Designing a minibinder against a HigA antidote protein

The target was a HigA family addiction module antidote protein from Burkholderiales.

Target sequence: MITMHPGEYLQVSYMEPHGLTQKDLAASLGVSTAAVSRLLAGKSDLSPEMAVRLQLVFGRSAESWMSMQTSHSLALAKAALDPASVRPIFLGEKDAA

Starting binder sequence: SPRERRYSRIVRDFLRELVRIKLEAKKAGITDKDILKAAFEAAYKAAKAKVKGSPSAQALQKQLLELAINQ

Here is the predicted structure of the unmutated complex.
């Protein structure tokens, strides 16, 4: 199951209910409208710098934004990885030989 | 896939409902935690009912709960 991209969360939770435009958000964040557009569309990952900017603009902690991005990225990685392509290392068994 | 799109829609609609409840409560001056909890719980139960009988129901319920906690 793919978790929600933080751009979608930002769109639904902050942009839509308050009538915020991408231009207003870009101005408030101090970034380009292109950067905002990519983030809201889920076409770019939310960076730690962006997380700090969002905390300053909206109050939700940078850590909360990063946790959401991490959950989304991990869900994608888990869905893409074939677990049979990876072998565990049994570090305790080296000492037993 | 149609199932993944249905699940995404359920999650997105639930988030919209949580946001609506929060904003309406703020607009009305309602700060009572029990009133807000009851409204969030009702929204959660409605969203959860939409996923009942789904093979991925447990994973989707976890995602719904995480969104509610983040409110």
């Amino acid at each position: 199951m793919i978790t929600m991209h933080p751009g979608e969360y930002l769109q639904v939770s902050y942009m839509e209910p308050h009538g915020l435009t991408q231009k207003d958000l870009a101005a408030s964040l101090g970034v380009s409208t292109a950067a905002v557009s990519r983030l809201l569309a889920g076409k770019s990952d939310l960076s730690p710098e962006m997380a700090v900017r969002l905390q300053l603009v909206f109050g939700r902690s940078a850590e909360s934004w990063m946790s959401m991005q991490t959950s989304h990225s991990l869900a994608l990685a888990k869905a893409a990885l074939d677990p049979a392509s990876v072998r565990p290392i049994f570090l305790g068994e080296k000492d037993a030989a | 896939s149609p199932r993944e799109r249905r699940y995404s829609r359920i999650v997105r609609d639930f988030l919209r409902e949580l946001v609506r409840i929060k904003l309406e409560a703020k607009k009305a001056g309602i700060t009572d935690k029990d009133i807000l909890k009851a409204a969030f719980e009702a929204a959660y139960k409605a969203a959860k009912a939409k996923v009942k009988g789904s093979p991925s129901a447990q994973a989707l319920q976890k995602q719904l709960l995480e969104l509610a906690i983040n409110q």

Every structure and binding effect described here was computed, not measured.

1. The starting binder served as the template, the best design so far. The first candidate changed leucine 15 to tryptophan and asparagine 70 to isoleucine. Leu15, in helix 1, lay against target Met4, Tyr9 and Val12, while the backbone of Asn70, in helix 3, hydrogen-bonded to target Arg60. Under these mutations, predicted binding was far worse. No reliable bound structure emerged; tryptophan may have been too bulky, though either mutation could be responsible.

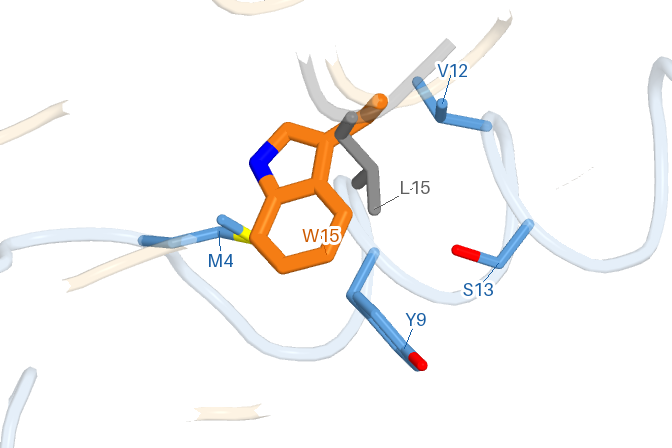
Leucine 15 to tryptophan near target Met4, Tyr9 and Val12, with the old side chain gray, the new one orange and target residues blue. In every panel, a dashed line is a polar contact in that particular model; the discussion ignores those that don't recur across predictions.

2. Arginine 16 was changed to valine and asparagine 70 to aspartate. Arg16, in helix 1, touched target Val12 and formed a salt bridge with target Glu16; Asn70 bonded to target Arg60. The candidate was predicted to be strongly affinity-lowering. It could not be placed on the target with confidence. Valine cannot form a salt bridge, which may explain part of the loss.

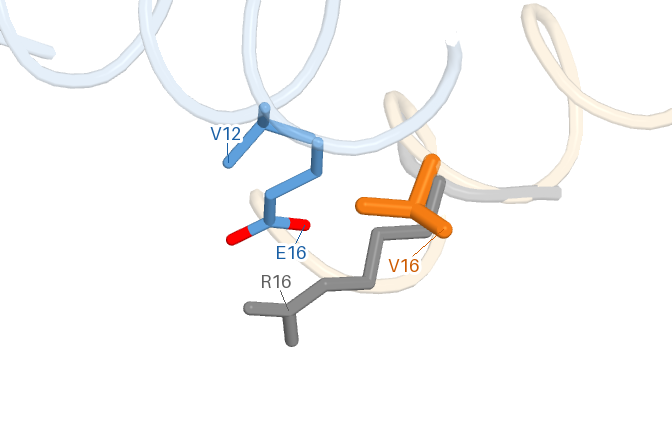
Arginine 16 to valine, overlaid on the template's pose, beside target Val12 and Glu16.

3. Valine 19 was changed to isoleucine and glutamine 71 to arginine. Val19, in helix 1, met target Ser13 and Pro17, and the terminal Gln71 hydrogen-bonded to target Tyr9. In predicted binding, a large advantage went to the template. Ile19 kept the same partners, while Arg71 traded the Tyr9 bond for a backbone bond to target Arg60. The lost bond or crowding by isoleucine may have hurt.

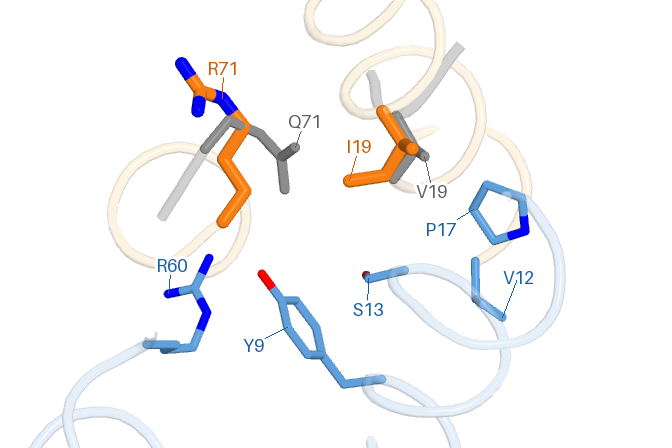
Valine 19 to isoleucine and glutamine 71 to arginine, with target Tyr9, Ser13, Pro17 and Arg60.

4. In helix 3, alanine 59 was changed to phenylalanine and leucine 67 to isoleucine. Ala59 rested against target Met1, and Leu67 against target Tyr9. The modelled interface was plausibly less stable. Phe59 only grazed target Thr3, and Ile67 met target Ile2 instead of Tyr9, suggesting that hydrophobic character alone could not replace the original fit.

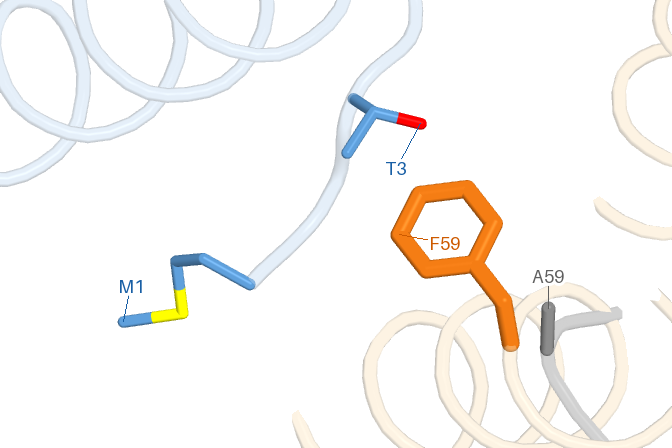
Alanine 59 to phenylalanine near target Met1 and Thr3.

5. Arginine 12 was changed to glutamine and arginine 16 to leucine. These helix 1 arginines formed salt bridges with target Glu8 and Glu16, respectively, and both touched target Val12. Under these mutations, binding was expected to be much worse. No dependable pose was found, plausibly because both target glutamates lost their positive partners.

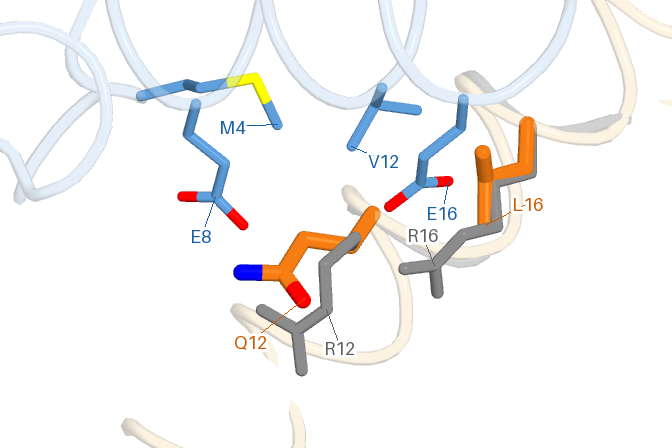
Arginine 12 to glutamine and arginine 16 to leucine, overlaid on the template's pose, with target Glu8, Val12 and Glu16.

6. In helix 3, proline 55 was changed to glutamate and asparagine 70 to arginine. Pro55 had no lasting target contact; Asn70 had its backbone bond to target Arg60. The candidate was predicted to be affinity-enhancing and became the template. Arg70 kept that bond despite the neighboring like charge, lay against target Tyr9 and Met68, and hydrogen-bonded to target Ser64 and Ser67. Those contacts may have helped, but Glu55, though without a steady partner, could have acted through the helix.

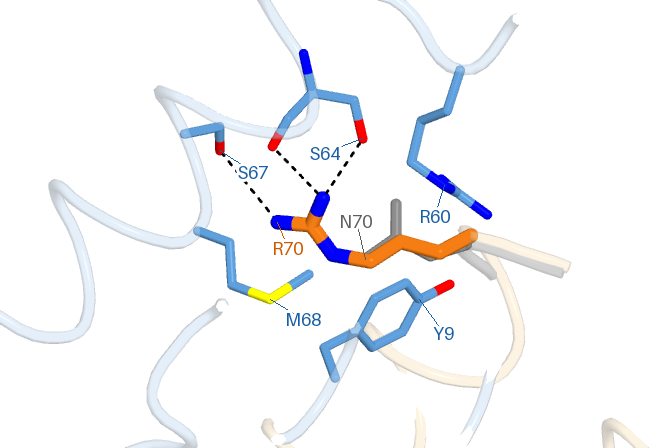
Asparagine 70 to arginine among target Tyr9, Arg60, Ser64, Ser67 and Met68.

7. Alanine 59 was changed to serine and glutamine 71 to asparagine. Ala59 touched target Met1, and Gln71 hydrogen-bonded to target Tyr9. Between candidate and template, predicted binding favored the template. Asn71 preserved the bond, but Ser59 only brushed the methionine, perhaps because a hydroxyl suits that nonpolar side chain poorly.

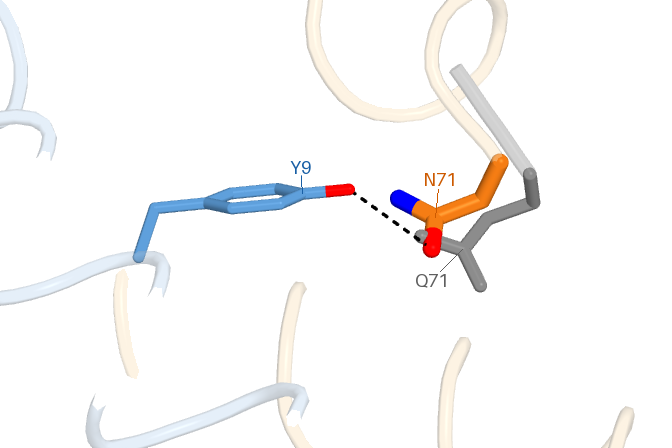
Glutamine 71 to asparagine beside target Tyr9.

8. Leucine 23 and arginine 70 were each changed to phenylalanine. Leu23, in helix 1, contacted target Pro17, while Arg70 reached target Tyr9, Arg60, Ser64, Ser67 and Met68. The computed interface was plausibly less stable. Phe23 kept its partner, and Phe70 spread across target Ile2, Tyr9, Arg60, Ser64 and Met68. This may not have repaid the lost serine hydrogen bonds and the rearrangement around target Met1.

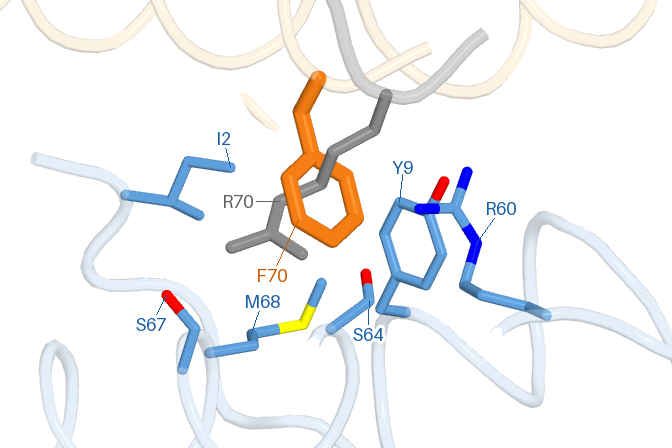
Arginine 70 to phenylalanine among target Ile2, Tyr9, Arg60, Ser64 and Met68.

9. Arginine 12 was changed to glutamine and leucine 67 to isoleucine. Arg12 paired with target Glu8, and Leu67 leaned on target Tyr9. With these mutations, predicted binding was far worse, and no trustworthy complex formed. Neutral glutamine cannot keep the salt bridge, a likely cost, but both mutations had appeared in earlier unfavorable pairs and neither was tested alone.

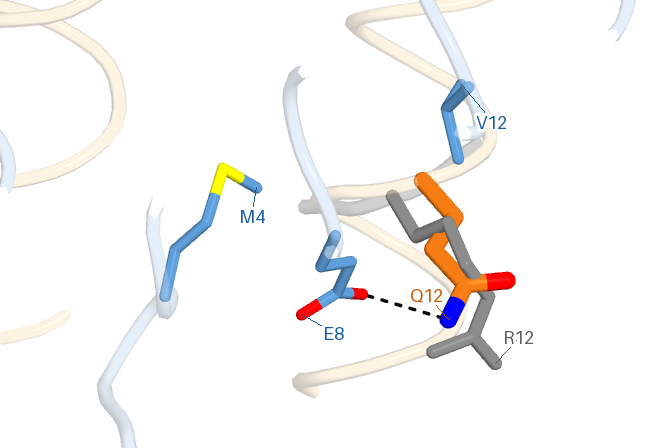
Arginine 12 to glutamine near target Met4, Glu8 and Val12.

10. Arginine 12 was changed to tyrosine and glutamine 71 to asparagine. Arg12 engaged target Glu8 and Val12, and Gln71 bonded to target Tyr9. The prediction classed this candidate as strongly affinity-lowering. Tyr12 touched target Met4 and hydrogen-bonded to target Glu8, while Asn71 made only glancing contacts. A neutral hydrogen bond was probably a poor substitute for the charge pair.

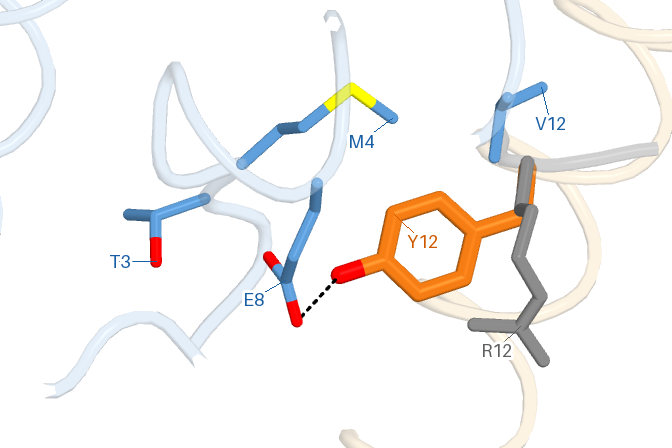
Arginine 12 to tyrosine near target Met4, Glu8 and Val12.

11. In helix 1, valine 11 was changed to isoleucine and leucine 15 to glutamine. Val11 scarcely reached target Met4, whereas Leu15 sat among target Met4, Tyr9 and Val12. The template held a large advantage in predicted binding. Ile11 gained contact with target Ile2 and Met4; Gln15 left the methionine and hydrogen-bonded to target Ser13. Placing a polar amide in this hydrophobic patch likely cost more than the new contacts returned.

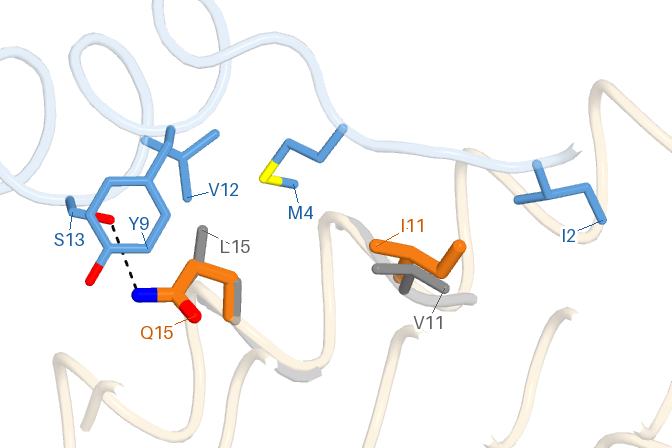
Valine 11 to isoleucine and leucine 15 to glutamine, with target Ile2, Met4, Tyr9, Val12 and Ser13.

12. In helix 3, glutamine 63 was changed to phenylalanine and arginine 70 to tyrosine. Gln63 touched target Thr3, and Arg70 held its network around target Ser64 and Ser67. The modelled interface was plausibly much less stable. Phe63 reached target Ile2, Met4 and Tyr9, but Tyr70 met only target Arg60, and binder Tyr7 and Leu60 released target Met1. The two rings may have disturbed the surrounding fit.

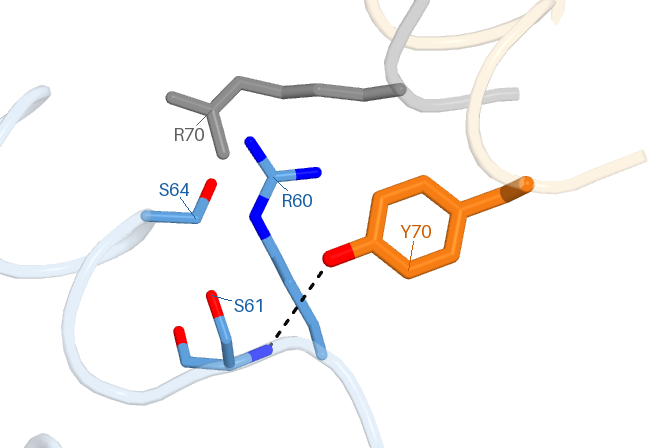
Arginine 70 to tyrosine, with the template overlaid on the new pose, near target Arg60, Ser61 and Ser64.

13. Serine 56 was changed to lysine and arginine 70 back to asparagine. Ser56, early in helix 3, grazed target Met1; Arg70 contacted target Tyr9, Arg60, Ser64, Ser67 and Met68. Under these mutations, predicted binding was far better, and the candidate became the template. Lys56 only brushed target Ile2 and Asn70 had no steady partner, so their own contacts did not explain the gain. The binder had shifted: its Glu4 hydrogen-bonded to the backbone of target Met1, and its Tyr7 and Ala57 met target Ile2, while some contacts with target Met1, Val12 and Pro17 lapsed. This new seating may have supplied the benefit.

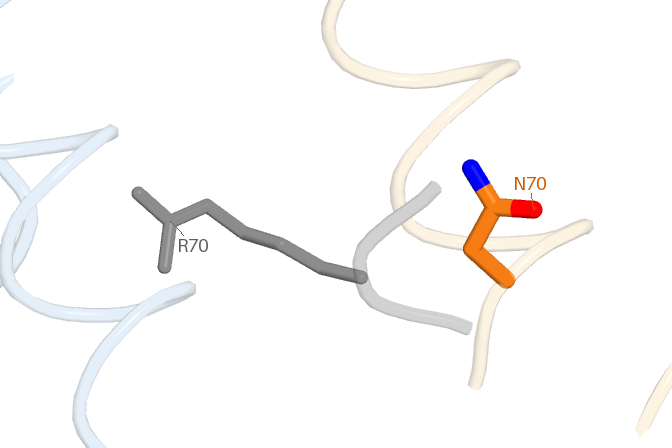
Arginine 70 to asparagine, with the earlier binder overlaid on the new pose and no target residue near enough to draw.

14. Serine 54 and leucine 60 were each changed to aspartate. Ser54, in a loop, skimmed target Ile2, and Leu60, in helix 3, lay against target Thr3 and Met4. The candidate was computed to be strongly affinity-lowering. Asp54 had no stable contact, Asp60 made only faint ones, and the binder moved, its Glu4 losing the bond to target Met1. A short, charged side chain probably suited the surface at target Met4 poorly.

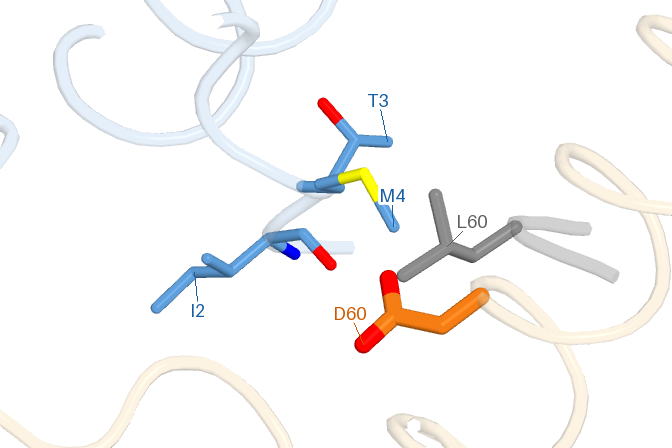
Leucine 60 to aspartate near target Ile2, Thr3 and Met4.

15. Leucine 15 was changed to asparagine and valine 19 to alanine. Leu15 covered target Met4, Tyr9 and Val12, and Val19 covered target Ser13 and Pro17. Predicted binding favored the template by a wide margin. In a shifted pose, Asn15 retained only target Tyr9 and Ala19 only target Ser13, suggesting that this face of helix 1 needed its nonpolar bulk.

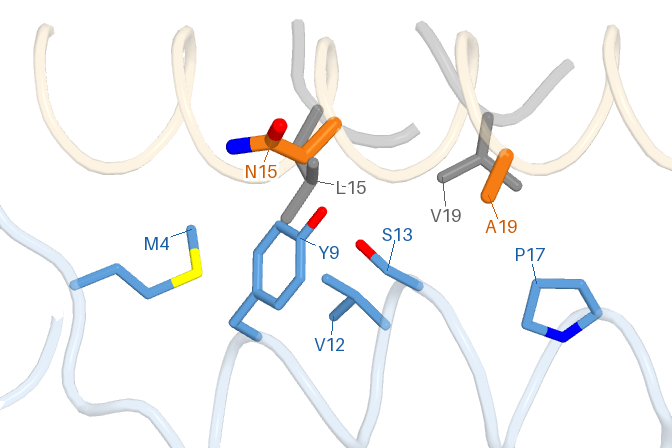
Leucine 15 to asparagine and valine 19 to alanine, with target Met4, Tyr9, Val12, Ser13 and Pro17.

16. Glutamine 63 was changed to leucine and leucine 67 to glycine. In this template, Gln63 hydrogen-bonded to target Ser71, and Leu67 nestled against target Tyr9, Arg60 and Met68. The predicted interface was plausibly far less stable. Leu63 touched target Tyr9, Gly67 held nothing steadily, and the pose changed. Glycine removes the side chain and tends to loosen helices, which may have compounded the lost hydrogen bond.

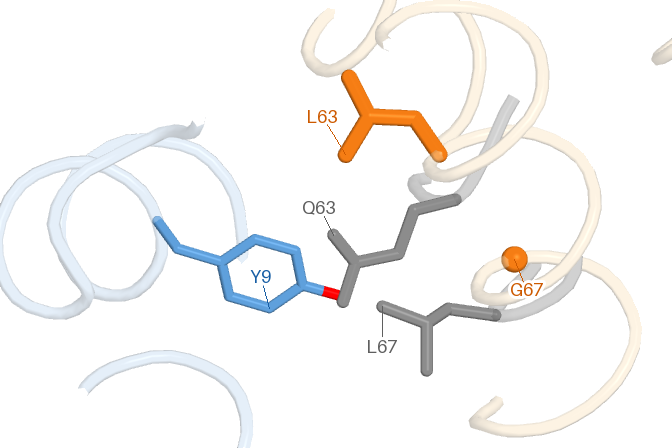
Glutamine 63 to leucine and leucine 67 to glycine, with the template overlaid on the new pose, near target Tyr9.

17. Tyrosine 7 and alanine 38 were each changed to glutamate. Tyr7, in helix 1, contacted target Ile2; Ala38, in helix 2, had no regular target partner. Under these mutations, predicted binding was essentially unaffected, and the template was retained. Glu7 still met target Ile2 and Glu38 remained unengaged, so the aromatic ring seemed dispensable.

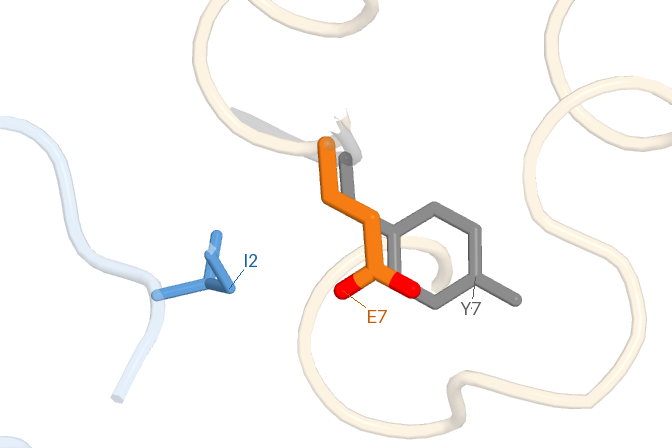
Tyrosine 7 to glutamate beside target Ile2.

18. Glutamate 4 was changed to phenylalanine and lysine 56 to methionine. Glu4, in helix 1, touched target Met1 and Ile2 and bonded to the former's backbone; Lys56 grazed target Ile2. The candidate was predicted to be sharply affinity-lowering. Both new residues met target Ile2, and Met56 also met target Met1, but the hydrogen bond vanished and binder Ala57 and Leu60 lost their packing. The added hydrophobic groups may have displaced a better arrangement.

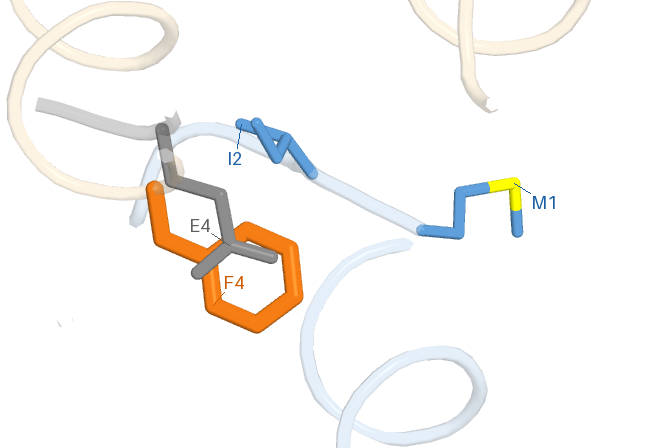
Glutamate 4 to phenylalanine near target Met1 and Ile2.

19. Arginine 12 was changed to methionine and leucine 15 to isoleucine. Arg12 formed its salt bridge with target Glu8, and Leu15 contacted target Met4, Tyr9 and Val12. The advantage in predicted binding went to the template. Met12 touched target Met4 instead, while Ile15 kept only target Tyr9 and Val12. Both the missing charge and the altered branching could have contributed.

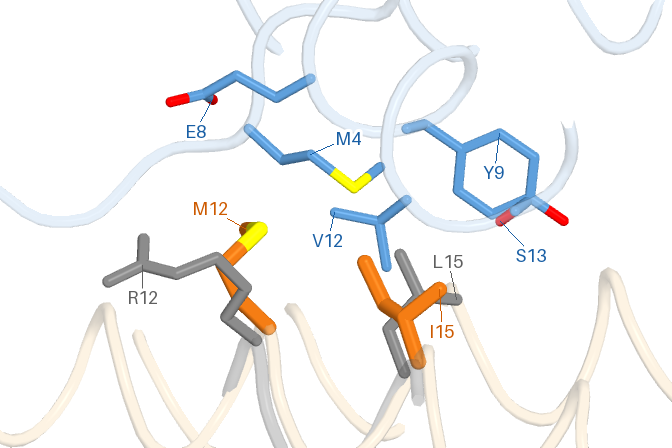
Arginine 12 to methionine and leucine 15 to isoleucine, with target Met4, Glu8, Tyr9 and Val12.

The best design was candidate 13, with this sequence: SPRERRYSRIVRDFLRELVRIKLEAKKAGITDKDILKAAFEAAYKAAKAKVKGSEKAQALQKQLLELAINQ

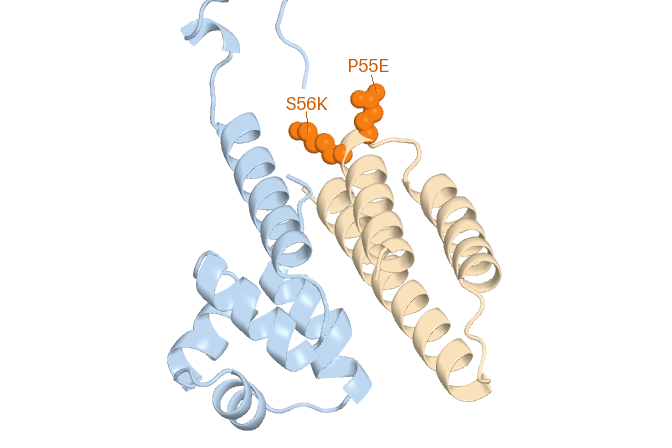
The final complex, with the target pale blue, the binder pale orange and side chains that differ from the start as orange spheres.

This design had a confidently modelled interface and was predicted to bind far better than the start. Because position 70 had returned to asparagine, only proline 55 to glutamate and serine 56 to lysine remained. Neither made a substantial target contact, so the pair probably acted indirectly, perhaps by changing how helix 3 was seated.

For this target, the predictions favored a binder whose helix 1 placed Leu15 against target Met4, Tyr9 and Val12 and a compact, nonpolar Val19 against target Ser13 and Pro17, with positive Arg12 and Arg16 facing target Glu8 and Glu16. On helix 3, they favored leucines at 60, 64 and 67, together covering target Thr3, Met4, Tyr9, Arg60 and Met68, and a polar Gln63 bonding to target Ser71. Binder Glu4, Tyr7 and Ala57 held the target's first two residues, although position 7 tolerated glutamate. The predictions disfavored candidates that removed the helix 1 salt bridges, replaced Leu15 with polar, bulkier or differently branched residues, put charge at 60, replaced Leu67, or introduced aromatic rings at 4, 59, 63 or 70. Since mutations always came in pairs, each single-position preference remained an inference.